User: The target is a carboxyltransferase domain-containing protein from Gammaproteobacteria.

Target sequence: MKPRIEVVAIDCLMLRLFDDIAESNMPWMLAASERLRASFAGQLIDLVPSYTTLMVHYDLLALSPAQARELINQALTGLQP

Starting nanobody, numbered sequentially along the chain: EVQLVESGGGTVQPGGSLRLSCEVSGTGFRLEIMGWDRQAPGKQRELVATISSSGSIYYADSVKGRFAISRDKDKNTVYLEMNNLKPEDTAVYYCDVLYREGGSIVLADSWGQGTQVTVSS

Reply: All structures and binding outcomes here are predictions from modelled complexes, not measurements.

User: Does a variant with Y to A at position 99 and V to D at position 106 show enhanced affinity over the starting design?

Reply: Yes, predicted affinity is enhanced, and it becomes the incumbent. Neither original CDR3 residue has a steady target contact. A99 still has none, while D106 grazes target R69, a plausible partner for its negative charge. The loop also resettles: binder R100 loses its hydrogen bond to the backbone of target I5, and binder S104 and I105 each form one. This grip on the target strand may explain the gain.

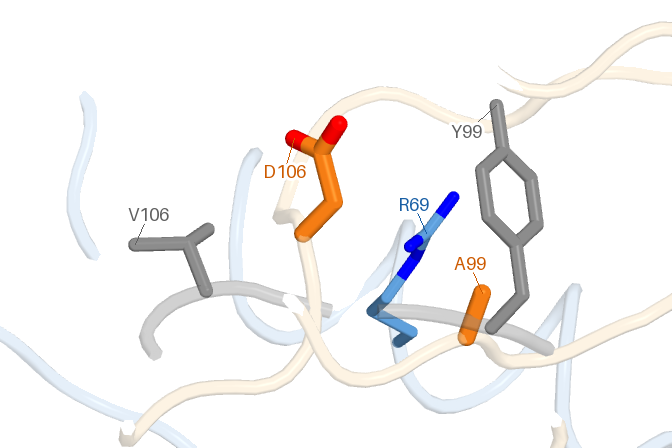
V to D at position 106 and Y to A at position 99 near target R69, with old side chains gray, new ones orange and target residues blue. Dashes in these pictures mark polar contacts in a single prediction; a bond that most other predictions lack is treated as absent in the text.

User: So if I introduce E to Y at position 32 and I to R at position 51, does binding go down?

Reply: Yes, predicted binding drops sharply. E32 in CDR1 rests against target V7, and I51 in CDR2 brushes target I10. A bulky ring or a new charge may fit poorly beside these hydrophobic residues, but the variant has no reliable pose to confirm that.

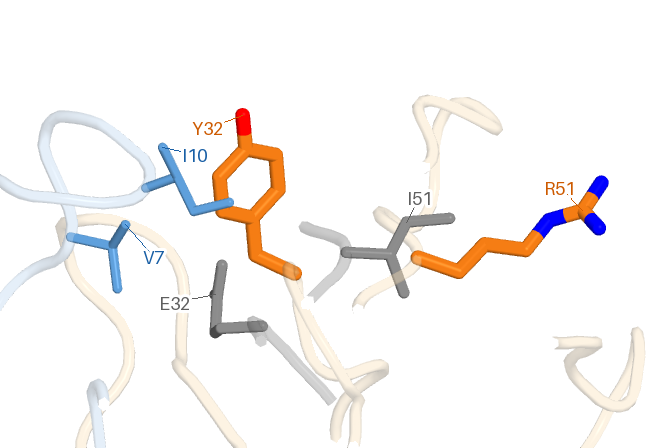
E to Y at position 32 and I to R at position 51, with target V7 and I10.

User: Do L to I at position 31 and L to F at position 98 reduce how well the binder holds onto the target?

Reply: Yes, the predicted hold is greatly reduced. L31 in CDR1 makes no lasting contact, whereas L98 in CDR3 lies against target helix residues P65, A66 and R69. Both replacements keep hydrophobic character but change shape. The variant cannot be placed with confidence, so the cause is unclear.

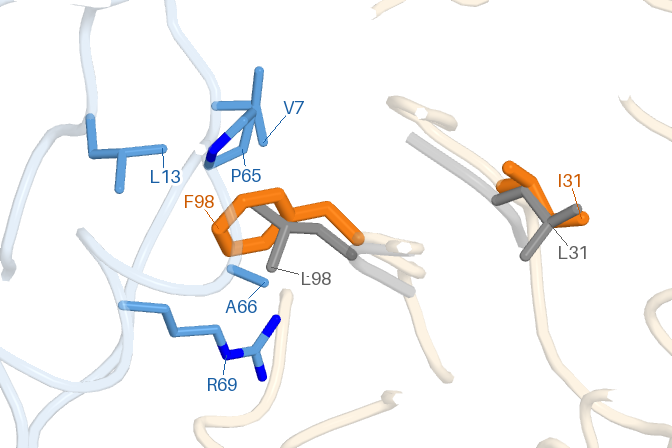
L to F at position 98 and L to I at position 31, with target V7, L13, P65, A66 and R69.

User: True or false: L to P at position 98 with A to G at position 108 would cost the binder some of its binding.

Reply: True, much of the predicted binding is lost, and no dependable pose emerges. Proline removes the leucine's reach toward the target helix and constrains the backbone, while glycine adds flexibility where A108 has no steady contact. Either could unsettle CDR3.

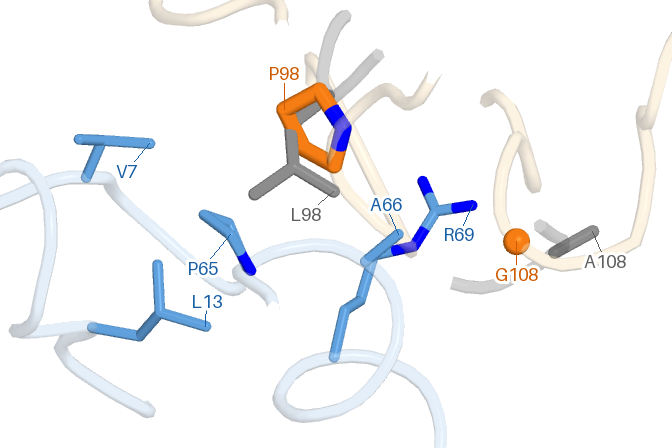
L to P at position 98 and A to G at position 108, laid onto the earlier pose, with target V7, L13, P65, A66 and R69.

User: State whether E to L at position 32 with Y to Q at position 58 is favourable or unfavourable for binding.

Reply: Strongly unfavourable in the prediction, with the binder's placement uncertain. Y58 in CDR2 covers target L60 and L61, and glutamine is a smaller, more polar partner for leucines. L32 seems a natural match for target V7, yet both variants replacing E32 fare badly, each alongside another change.

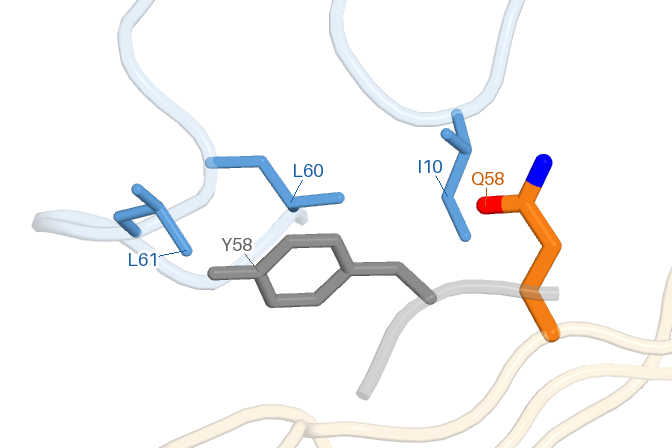
Y to Q at position 58, with target I10, L60 and L61.

User: Predict the outcome of S to D at position 52 and S to T at position 56 on complex formation.

Reply: Complex formation is predicted to be favoured, making this the incumbent. Both CDR2 serines only skim target I10, whereas D52 and T56 pack against it. The slightly larger side chains probably fill space around this loop residue, with threonine's methyl group suiting its hydrophobic surface.

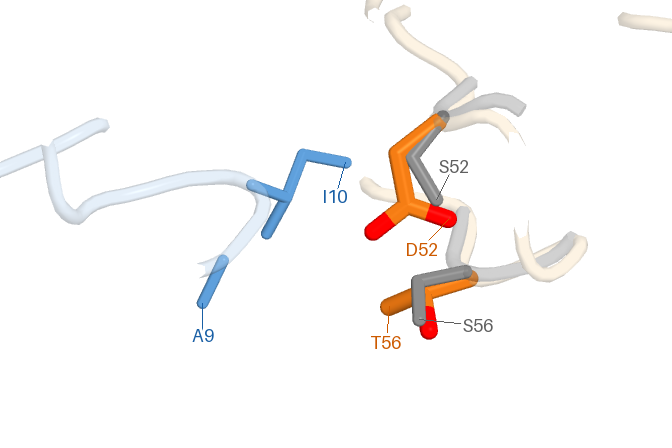
S to D at position 52 and S to T at position 56, with target A9 and I10.

User: On this incumbent, do L to I at position 31 and L to F at position 98 enhance affinity?

Reply: No, predicted affinity is greatly diminished. I31 stays out of contact. F98 keeps the leucine's contacts with target P65 and R69 and also reaches I5, V7 and L13, while binder D37 gains a hydrogen bond to target S64. However, binder I33 leaves target I10, binder I105 leaves target V7, and binder S104 loses its bond to target I5. The ring may gain its contacts at its neighbours' expense.

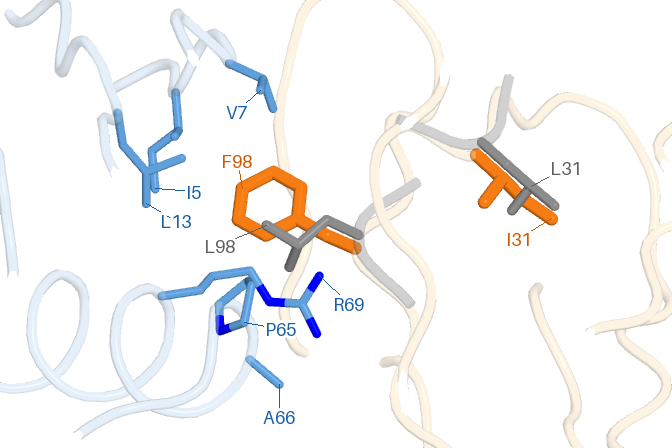
L to F at position 98 and L to I at position 31, with target I5, V7, L13, P65, A66 and R69.

User: So if I pair L to F at position 98 with S to W at position 104, does binding go down?

Reply: Yes, it is predicted to drop. F98 adds target L13 to the leucine's contacts. W104 spreads over target R4, I5, E6 and R16, but lacks the serine's hydrogen bond to the I5 backbone. Binder D96 gains a salt bridge with target R69, and binder D37 again bonds to target S64. These mostly added contacts do not explain the decline.

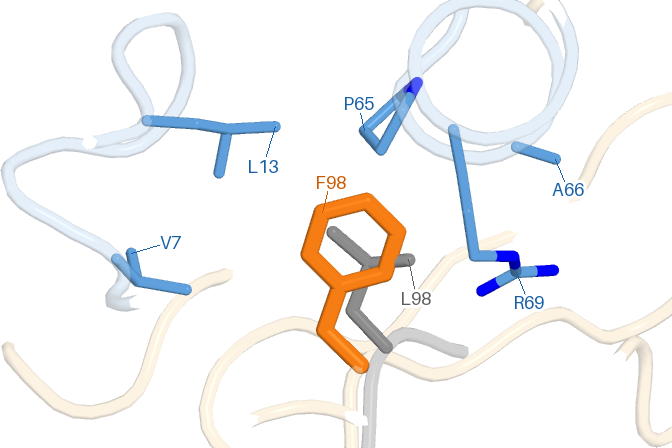
L to F at position 98, with target V7, L13, P65, A66 and R69.

User: Do I to Y at position 105 and D to T at position 106 loosen the binder's hold?

Reply: Yes, the modelled hold is far weaker. I105 pairs backbone to backbone with target I5 and packs against I5, V7 and R69. Y105 merely grazes I5 and R69, and T106 loses the aspartate's light touch on R69. Binder S104 also lets go of target R4 and I5. The loop appears to peel off the strand, perhaps because tyrosine fits poorly.

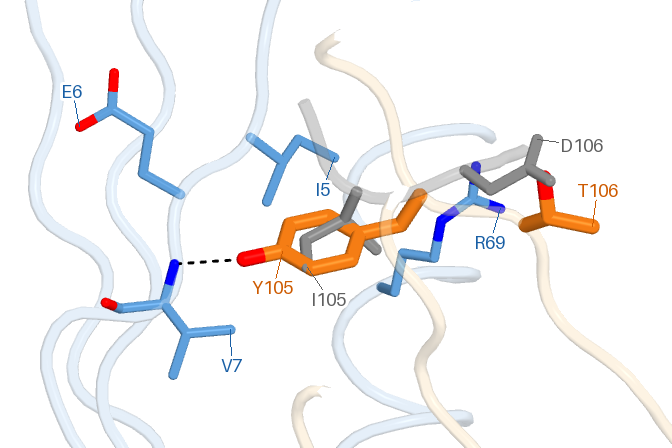
I to Y at position 105 and D to T at position 106, with target I5, E6, V7 and R69.

User: True or false: G to P at position 103 with S to A at position 104 would cost some binding.

Reply: True, the prediction shows a loss. G103 lightly touches target R4, I5 and E6, while P103 has no steady contact. A104 barely reaches target R4 and no longer bonds to I5. Binder I105 loses its backbone pairing too, although binder L107 gains contacts with target V7 and R69. A stiffer turn without the serine hydroxyl may follow the strand less well.

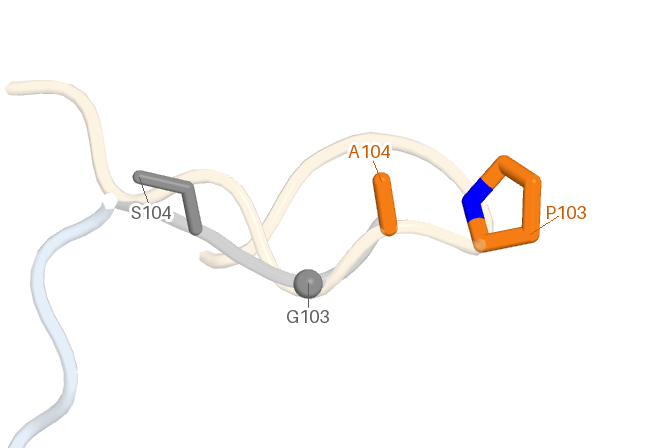
S to A at position 104 and G to P at position 103, with the old binder laid onto the new pose and no target residue close enough to draw.

User: State whether G to N at position 28, I to L at position 33 and L to F at position 98 are together favourable or unfavourable.

Reply: Favourable, by prediction, and all three enter the incumbent. In CDR1, N28 is out of contact like the glycine, and L33 keeps the isoleucine's contacts with target V7, I10 and P65. F98 spans from target P65 and R69 to I5, V7 and L13. Binder D37 and R45 gain hydrogen bonds to target S64 and Q67 respectively, and binder D96 forms a salt bridge with target R69.

Some contacts go, including binder D52 with target I10 and the bond from binder S104 to target I5. Since F98 also appears in losing variants, its value seems to depend on context. L33 may accommodate the ring better, but no variant isolates that.

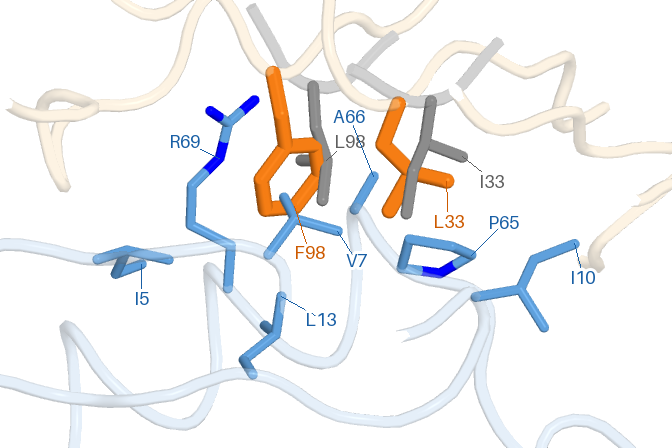
L to F at position 98 and I to L at position 33, with target I5, V7, I10, L13, P65, A66 and R69.

User: Predict the outcome of D to L at position 96 and I to K at position 105 on complex formation.

Reply: It is predicted to be strongly disfavoured, with no trustworthy pose. In CDR3, L96 cannot keep the aspartate's salt bridge with target R69. K105 swaps a hydrophobic partner of target I5 for a positive charge near target R4 and R69. Repulsion is plausible, but neither replacement can be singled out.

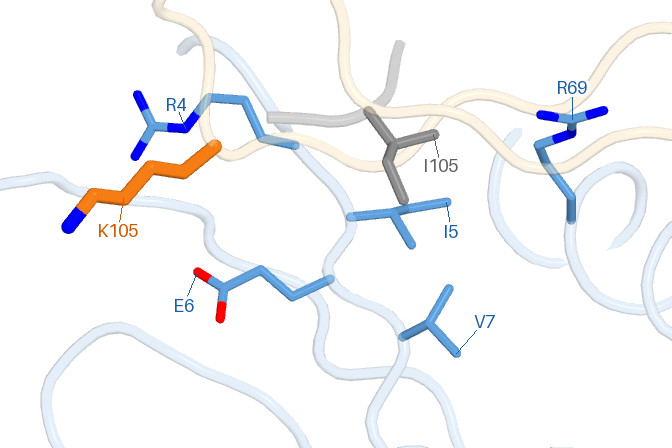
I to K at position 105, laid onto the earlier pose, with target R4, I5, E6, V7 and R69.

User: Does the variant with R to M at position 100 and D to R at position 109 show enhanced affinity?

Reply: No, computed affinity is much diminished, and the pose is unresolved. In CDR3, R100 brushes target E6, and methionine removes a complementary charge. D109 sits near the like-charged target E70, so reversing it looks attractive, but that could bring an arginine close to target R69.

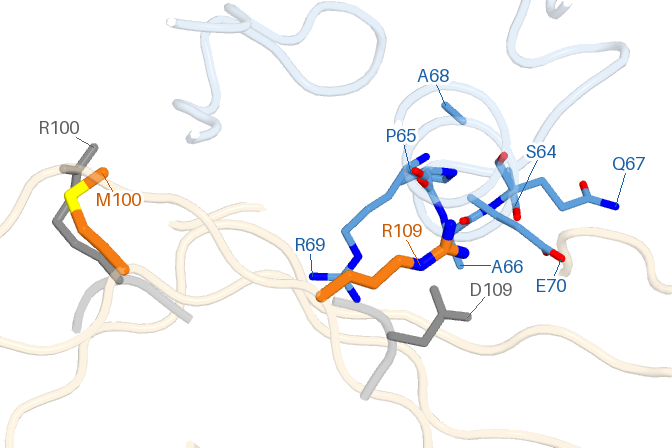
D to R at position 109 and R to M at position 100, laid onto the earlier pose, with target residues S64 through E70.

User: So if I introduce Y to W at position 58 and L to I at position 107, does binding go down?

Reply: Yes, predicted binding falls steeply. W58 keeps target L60 and adds I10. But L107 in CDR3 nestles among target P3, I5, I72 and N73, whereas I107 reaches only I5 and E6. The hydrogen bonds to target S64 and Q67 and the salt bridge to R69 also disappear. Isoleucine branches closer to the backbone, which may keep it from bridging strand and helix.

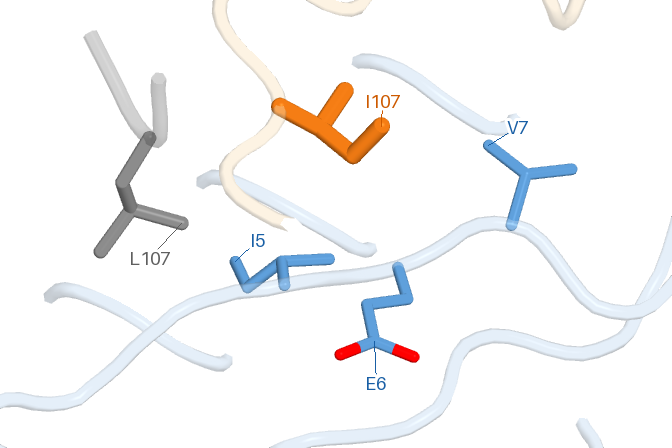
L to I at position 107, with the old binder laid onto the new pose and target I5, E6 and V7.

User: Do F to H at position 98 and R to K at position 100 reduce the hold on the target?

Reply: Yes, the expected hold is much reduced. H98 hydrogen bonds to the target I5 backbone but gives up L13 and P65, and K100 loses the arginine's slight contact with target E6. Binder I105 also loses its backbone pairing. A smaller, polar ring seems ill suited to this hydrophobic patch.

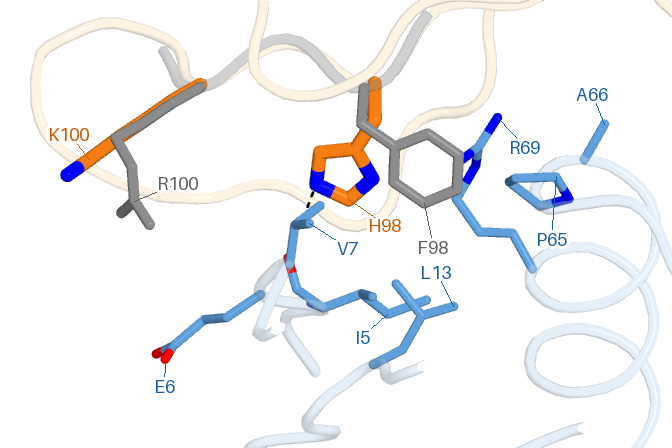
F to H at position 98 and R to K at position 100, with target I5, E6, V7, L13, P65, A66 and R69.

User: True or false: T to Y at position 50 with D to S at position 96 would cost some binding.

Reply: False; it gains predicted binding and becomes the incumbent. In CDR2, T50 touches target I10 and P65, while Y50 lies over S64 and P65, and binder Y58 picks up target I10. S96 only skims target A66 and R69, giving up the salt bridge, and binder F98 trades target I5 for A66. Better packing at the start of the helix may outweigh the lost charge pair.

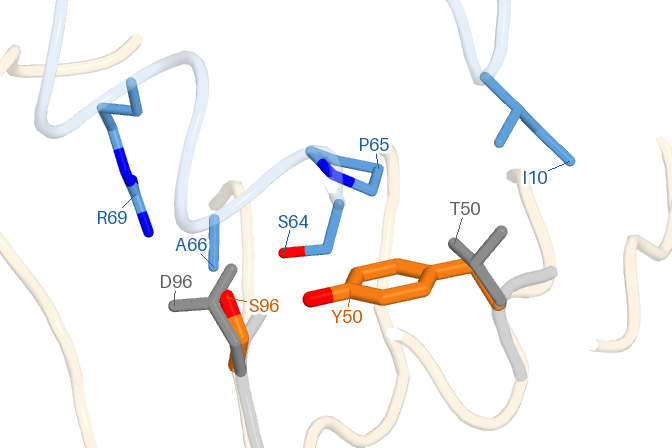
T to Y at position 50 and D to S at position 96, with target I10, S64, P65, A66 and R69.

User: Which design is best overall, and what does this target want from a binder?

Reply: The design from that last step is best, with a confidently modelled interface and far better predicted binding than the start. It carries N28, L33, Y50, D52, T56, S96, F98, A99 and D106.

Final sequence: EVQLVESGGGTVQPGGSLRLSCEVSGTNFRLELMGWDRQAPGKQRELVAYIDSSGTIYYADSVKGRFAISRDKDKNTVYLEMNNLKPEDTAVYYCSVFAREGGSIDLADSWGQGTQVTVSS

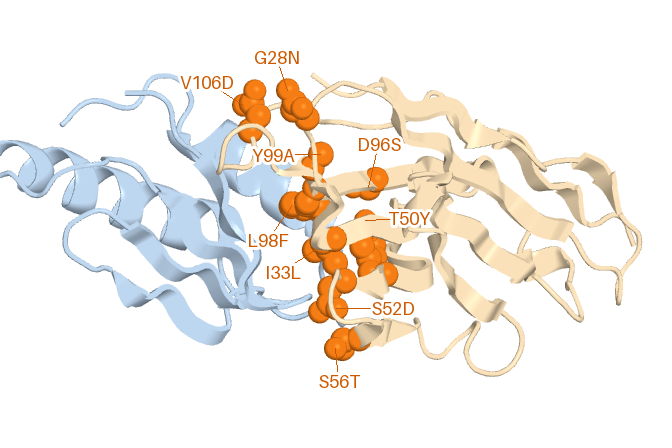
The whole final complex, with the target pale blue, the binder pale orange and side chains that differ from the start as orange spheres.

The predictions favour hydrophobic side chains between the target's strand and helix. Binder F98, in the company of L33, covers target V7, L13, P65, A66 and R69, and binder L107 links target P3 and I5 to I72 and N73. Along the strand, they favour a compact turn at binder G103 and S104, followed by I105 pairing its backbone with target I5.

In CDR2, they favour Y50 over target S64 and P65, with T56 and Y58 around target I10 and L60. The framework adds hydrogen bonds from D37 and R45 to target S64 and Q67, and packing from L47 and W111. The salt bridge from binder position 96 to target R69 appears dispensable.

They argue against proline at binder positions 98 or 103, histidine at 98, bulky or charged residues at 104 or 105, isoleucine at 31 or 107, and replacing E32, Y58, R100 or D109. Each warning comes from combined replacements, so individual blame is uncertain. Above all, they favour side chains that fit together while keeping CDR3 seated on the strand, since extra contacts alone do not ensure better predicted binding.